Substitutions in a minibinder against a Roadblock/LAMTOR2 domain-containing protein

The target is a bacterial Roadblock/LAMTOR2 domain-containing protein, with this sequence: MTTGALKTKLFSISDNVRYVAIYTDDKLISGEKPSIENTSTSESDKYEELIVNPTLLKLVTQRGNIDCGGVEYVIIKYGSFFEFMMSIKNGHVSVRVESHSNIMEIAKNIQEIVKASGFYFDWP

The starting design is a 65-residue minibinder: MIYLWRVDLTATDRNGRTDSLTDYFETDDDPSDFPVYEEFTAEIIDENGEVALPIPVVVELIGEQ

The predicted pose of the binder on its target:
């Protein structure tokens, strides 16, 4: 599966998925939901995915590895949306979801798709 | 032009234990529309939608080369 195909699958989970980003092997692919006015701002999103989100994931992973059995994913409640993040091989996935959504159900679907994609850690 | 950024994170749990992380990044694009200094709190939630771990975030442009 390509990163483009993964992005398409993640958007298909729900009409409430607003944004998907996949960072892997030093390459970022991202997009906004096409059903909204065609506004895309890749500069701000690139900054967030290259600087902010990896650092947040790094901190929570360090805490989780100490005494919590690791971290599977993180959900952040921002004022305007939920942001789901999880680590993958050599990167991460970020998904922004509408605030009125059943975020726990959507998070389960994201995790299933990502784990089946070939981008996730393949442990025996 | 290479731009150097610093990111500072602090996490304080319900028992008052604080962990922190400082990291540095380089970018080569002009950050014209992005704030050179930003503060916000990332509120990590639990399964009930309640804030489990608030993380104050500071992002700062500290140099260019």
């Amino acid at each position: 599966m390509t990163t483009g195909a993964l992005k398409t699958k993640l958007f298909s989970i729900s009409d409430n998925v607003r944004y998907v980003a996949i960072y892997t092997d030093d390459k970022l692919i991202s997009g906004e939901k096409p059903s909204i006015e065609n506004t895309s701002t890749s500069e701000s999103d690139k900054y967030e995915e290259l600087i902010v989100n990896p650092t947040l994931l790094k901190l929570v992973t360090q805490r989780g590895n100490i005494d919590c059995g690791g971290v599977e994913y993180v959900i952040i409640k921002y004022g305007s949306f939920f942001e789901f993040m999880m680590s993958i091989k050599n990167g991460h996935v970020s998904v922004r979801v509408e605030s009125h959504s059943n975020i726990m159900e959507i998070a389960k679907n994201i995790q299933e798709i990502v784990k089946a994609s070939g981008f996730y850690f393949d442990w025996p | 032009m290479i731009y150097l950024w610093r990111v500072d994170l602090t996490a304080t749990d319900r028992n008052g234990r604080t962990d922190s992380l400082t990291d540095y990044f380089e970018t080569d694009d002009d950050p014209s529309d992005f704030p050179v200094y930003e503060e916000f709190t990332a509120e990590i939630i639990d399964e009930n939608g309640e804030v489990a771990l608030p993380i104050p975030v500071v992002v700062e442009l500290i140099g260019e080369q």

All structures and binding outcomes here come from computational prediction, and none has been measured.

Round 1 tries D19L on the starting design, our reference until a variant outranks it. Binder Asp19, on strand 2, forms a salt bridge with target Arg63. The variant is predicted to be strongly affinity-lowering. No reliable bound structure emerges, but leucine cannot pair with a positive charge, so the lost salt bridge is a likely cause.

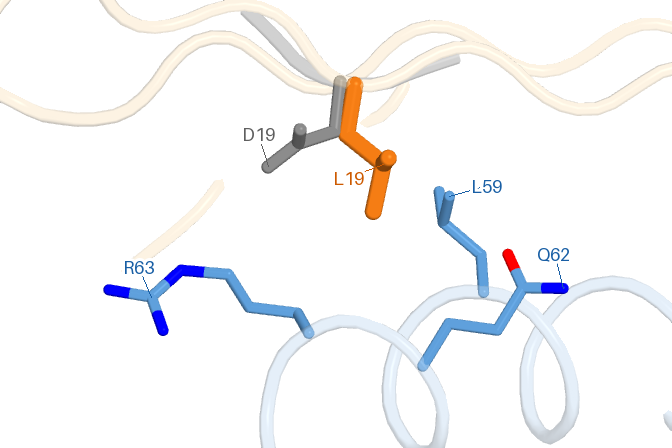
D19L, with the old side chain in gray, the new one in orange, and target Leu59, Gln62 and Arg63 in blue. Each close-up shows one of several predicted models, with close polar atoms joined by dashes; the discussion ignores those that don't recur across predictions.

Round 2 tries I55K. Binder Ile55, on strand 4, rests against Leu56 and Leu59 of a target helix. The substitution renders the binder far less potent in predicted binding, and its placement becomes uncertain. Burying a charge against two leucines is probably too costly.

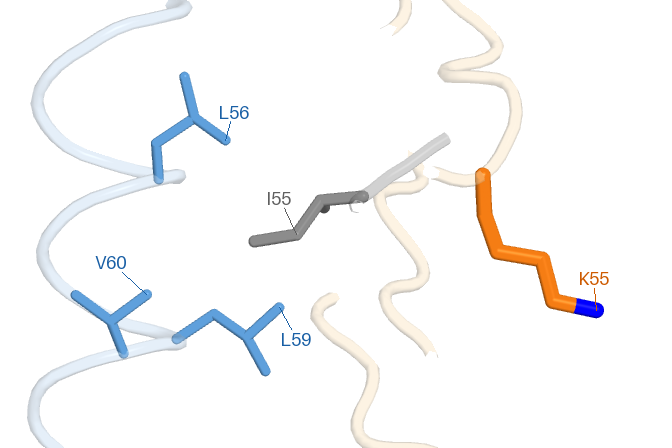
I55K laid onto the reference pose, with target Leu56, Leu59 and Val60.

Round 3 tries L9A+A42V. Binder Leu9, on strand 1, touches target Thr55, Leu56 and Leu59, while binder Ala42, on strand 3, touches target Leu56, Ile76 and Tyr78. The pair shows a large loss in computed affinity, with no dependable pose. Alanine could leave a cavity and valine could crowd a tight site, but this round cannot separate the two.

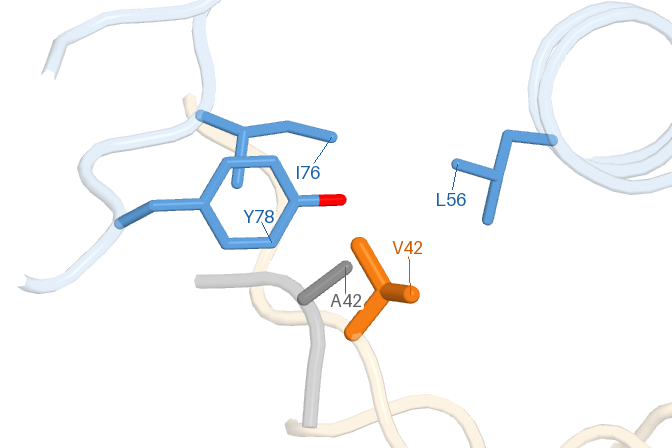
A42V with target Leu56, Ile76 and Tyr78.

Round 4 tries F40R+I44W, both on strand 3. Binder Phe40 lies against target Val52 and Tyr78, and binder Ile44 against target Val74. Relative to the reference, the variant is predicted to be a much poorer binder. Its contacts cannot be assigned with confidence. A charge in a nonpolar site, an oversized ring, or both may be responsible.

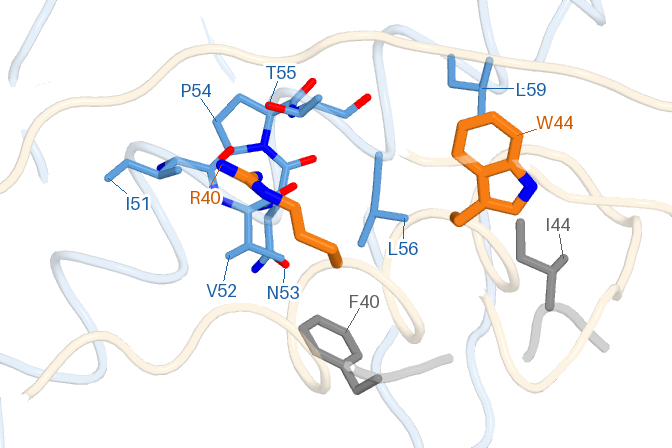
F40R+I44W laid onto the reference pose, with target residues including Ile51, Val52, Thr55 and Leu56.

Round 5 tries I45R. Binder Ile45, on strand 3, makes a backbone hydrogen bond with target Ile75 and nestles among target Ile75, Lys77 and Phe82. The substitution is a major setback for modelled binding and leaves no convincing complex. Arginine presumably suits neither the hydrophobic patch nor the positive lysine beside it.

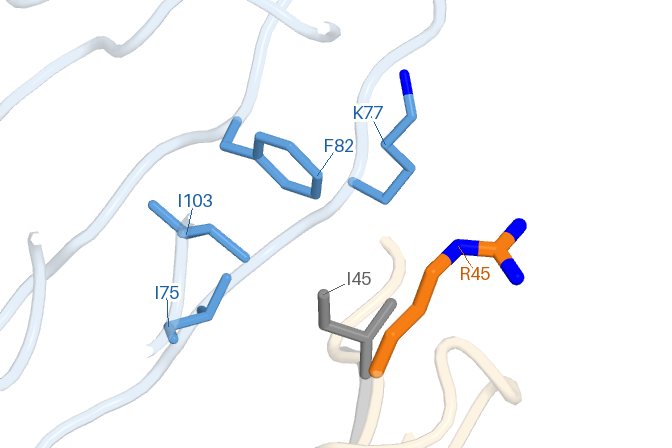
I45R laid onto the reference pose, with target Ile75, Lys77, Phe82 and Ile103.

Round 6 tries L9A alone, shortening the binder leucine that meets target Thr55, Leu56 and Leu59. Its predicted effect on binding is highly unfavorable, and the pose is again uncertain. A methyl group probably cannot reach across this helix surface. L9A is thus sufficient for a loss like that in round 3, while the effect of A42V remains unknown.

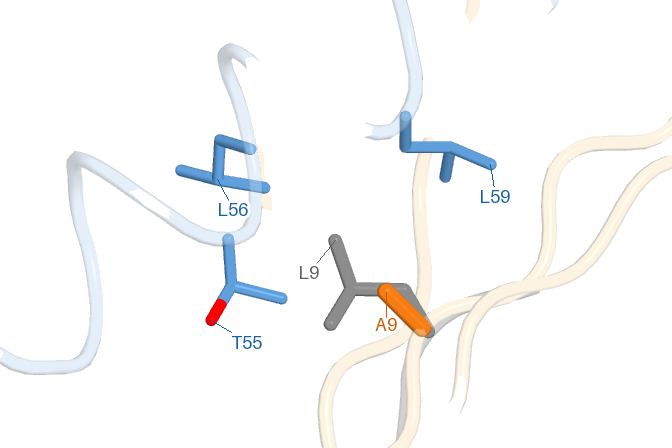
L9A with target Thr55, Leu56 and Leu59.

Round 7 tries L53Q+I55Y on strand 4. Binder Leu53 leans on target Arg63, and binder Ile55 on target Leu56 and Leu59. The prediction classes the pair as sharply affinity-lowering and offers no trustworthy structure. Glutamine adds polarity and tyrosine adds bulk, and either might disturb the packing.

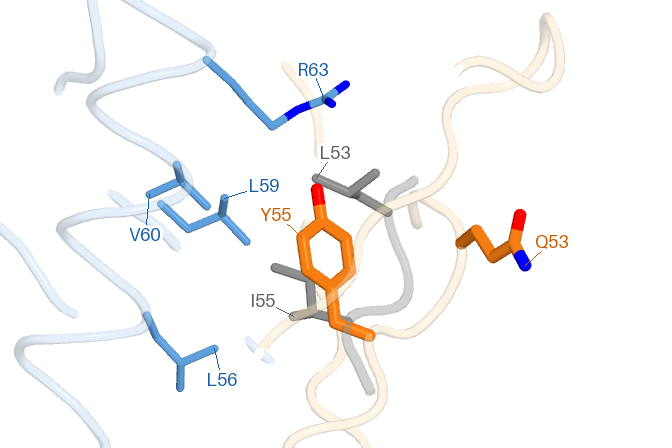
L53Q+I55Y laid onto the reference pose, with target Leu56, Leu59, Val60 and Arg63.

Round 8 tries D23A. Binder Asp23, on strand 2, forms a salt bridge with target Lys58. The substitution is expected to leave the binder much less potent at binding the target. The chains find no clear arrangement, and the simplest inference is that this charge pair helps hold the strand against the helix.

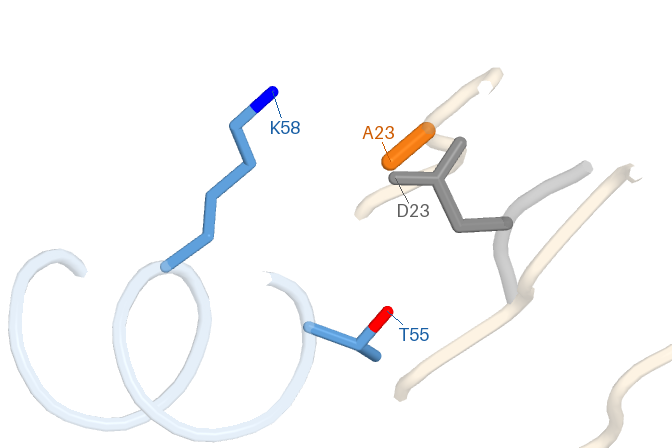
D23A with target Thr55 and Lys58.

Round 9 tries I45W, replacing the binder isoleucine that contacts target Ile75, Lys77 and Phe82. Computed affinity falls steeply, and the tryptophan cannot be placed reliably. Since both arginine and tryptophan fare badly, the site may need a side chain that is compact as well as nonpolar, allowing the two backbones to pair.

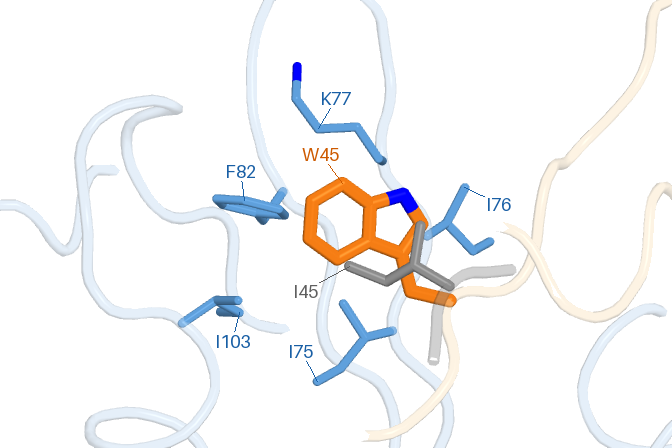
I45W with target Ile75, Ile76, Lys77, Phe82 and Ile103.

Round 10 tries F34S. Binder Phe34 sits in a loop, against target Ser44 and Tyr47. Compared with the reference, this makes a far poorer binder in the prediction. Ser34 only grazes target Glu43 and Tyr47, and binder Leu21 loses its contact with target Thr55. A small polar side chain seems to offer the tyrosine too little nonpolar surface.

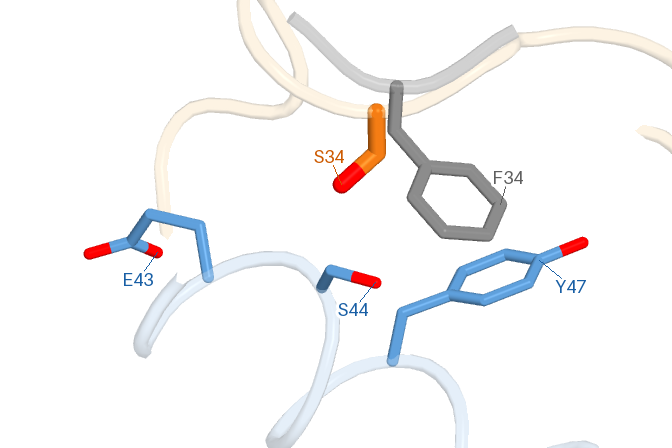
F34S with target Glu43, Ser44 and Tyr47.

Round 11 tries L9P, at the binder strand position facing target Thr55, Leu56 and Leu59. It is a severe setback for predicted binding, with no credible pose. Like alanine, proline lacks the reach of leucine. It also removes a backbone hydrogen bond donor, which may distort the strand.

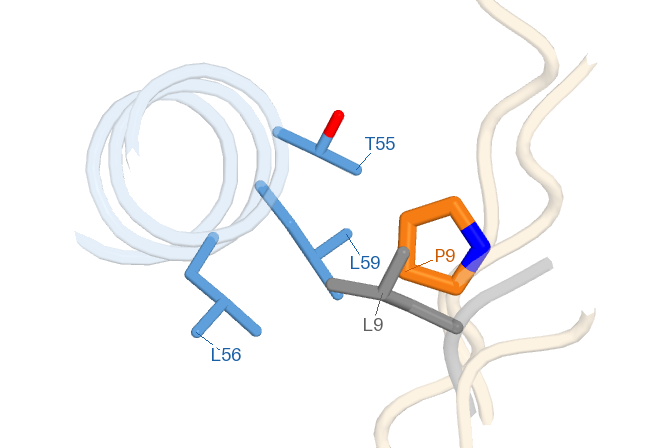
L9P with target Thr55, Leu56 and Leu59.

Round 12 tries D29V+I44V, still on the starting design. Binder Asp29, in a loop, forms a salt bridge with target Lys46 but lies near the negative charge of target Glu43. Binder Ile44 touches target Val74. The computed effect on binding is favorable, and the variant becomes the reference.

Val29 now fits against target Lys46, Tyr47 and Ile51. Val44 keeps the contact with target Val74, while binder Ile45 loses its contact with target Lys77. Trading mixed electrostatics for hydrophobic packing at position 29 is a plausible explanation, but neither substitution is tested alone, so neither can take the credit.

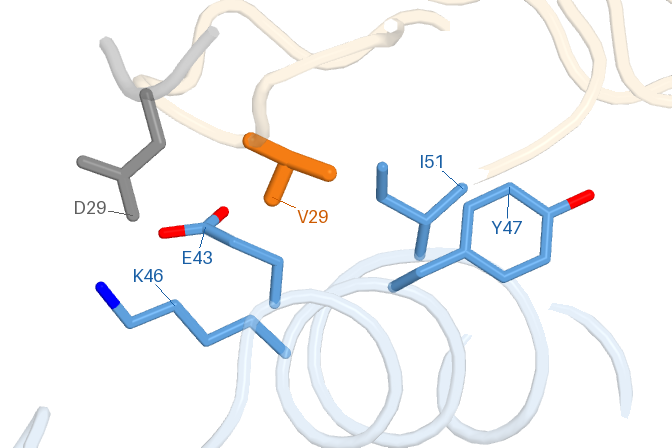
D29V, with the old binder laid onto the new pose, beside target Glu43, Lys46, Tyr47 and Ile51.

Round 13 tries F25H. In the current reference, binder Phe25, on strand 2, rests on target Ile51. The substitution renders the binder more potent in predicted binding and is carried forward. His25 keeps that contact and adds hydrogen bonds to target Thr55 and the backbone of target Leu50. Binder Thr27 also comes to rest on Leu50. Histidine probably helps by retaining a flat ring while satisfying polar groups that phenylalanine cannot.

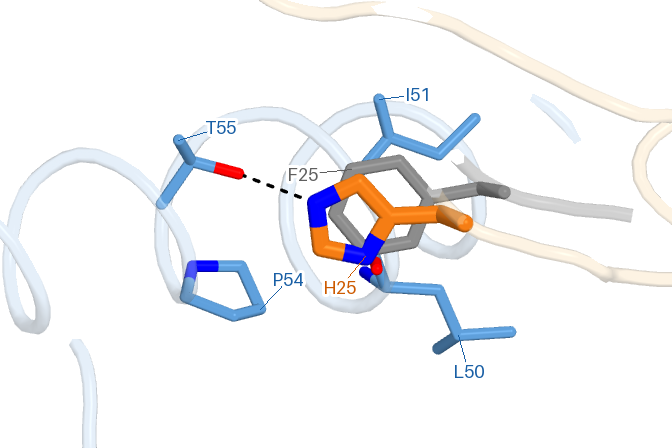
F25H with target Leu50, Ile51, Pro54 and Thr55.

Round 14 tries E38W. Binder Glu38, on strand 3, makes a hydrogen bond to target Tyr47. The variant shows a large loss in modelled affinity, so the reference stands. Trp38 does lie against Tyr47, but the hydrogen bond is gone. Packing by a bulky ring apparently cannot replace that polar interaction.

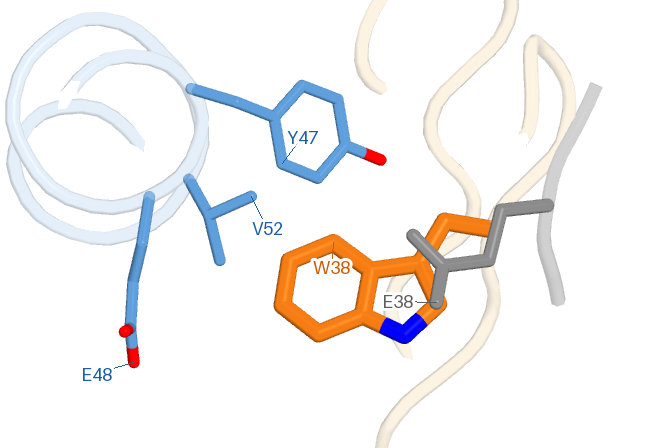
E38W with target Tyr47, Glu48 and Val52.

Round 15 tries I45W on the current reference, where binder Ile45 touches target Ile75 and Phe82 and keeps its backbone bond to Ile75. Relative to that reference, the result is a much poorer predicted binder, with no well-defined pose. The agreement with round 9 suggests a local limit on size that the intervening substitutions do not relieve.

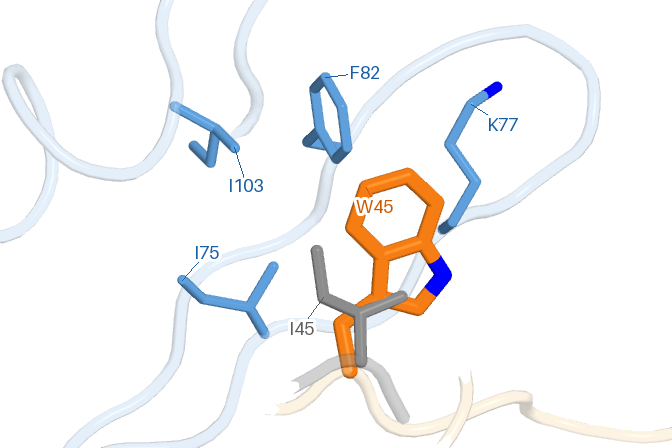
I45W with target Ile75, Lys77, Phe82 and Ile103.

Round 16 tries F34V. Binder Phe34 now contacts target Glu43, Ser44 and Tyr47. The substitution is an improvement for predicted binding and is kept. Val34 stays against Glu43 and Tyr47, binder Asp30 and Asp33 gain contact with target Glu43, and binder Glu38 comes near target Glu48.

Valine may preserve the nonpolar contact that serine gives up, while letting the loop settle closer than phenylalanine does. This reading is tentative, since serine is tested in a different background and the closer approach of like charges does not explain a gain.

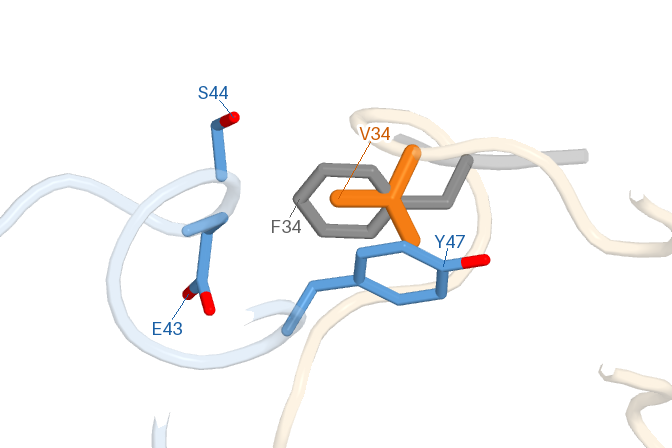
F34V with target Glu43, Ser44 and Tyr47.

The best design overall carries F25H+D29V+F34V+I44V. It ranks far above the start in predicted binding, and its interface is modelled with confidence.

Its sequence is: MIYLWRVDLTATDRNGRTDSLTDYHETDVDPSDVPVYEEFTAEVIDENGEVALPIPVVVELIGEQ

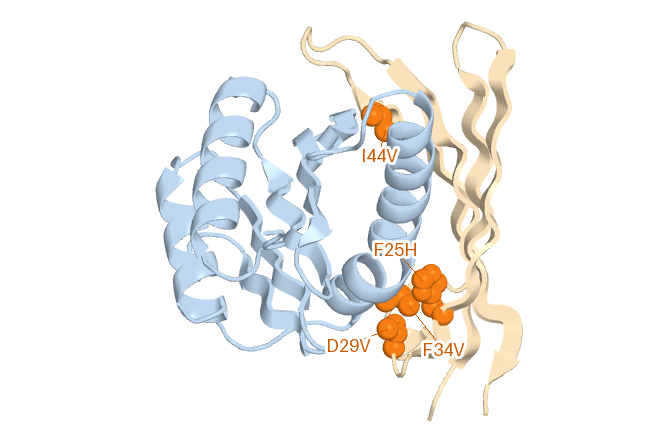
The whole final complex, with the target in pale blue, the binder in pale orange, and side chains that differ from the start as orange spheres.

For this target, the predictions favor a binder sheet that covers the helical surface around target Thr55, Leu56 and Leu59 with medium-sized aliphatic side chains, notably binder Leu9 and Ile55. Alongside, binder Glu43 and Ile45 pair through their backbones with target Lys77 and Ile75, and position 45 does best with a compact hydrophobic residue. The best design also has nonpolar Phe40, Ala42, Val44 and Leu53, though these positions are varied only in pairs.

Around that core, the predictions favor matched polar partners: binder Asp19 for target Arg63, binder Asp23 for target Lys58, binder Glu38 for target Tyr47, and binder His25 for target Thr55 and the Leu50 backbone. In the binder loop beside target Tyr47, they favor small hydrophobic side chains, with direct support for Val34 and support for Val29 only in combination with Val44.

The changes to avoid in the binder, by these predictions, are alanine or proline at position 9, a positive charge at 45 or 55, tryptophan at 38 or 45, serine at 34, and removal of the salt bridges at 19 and 23.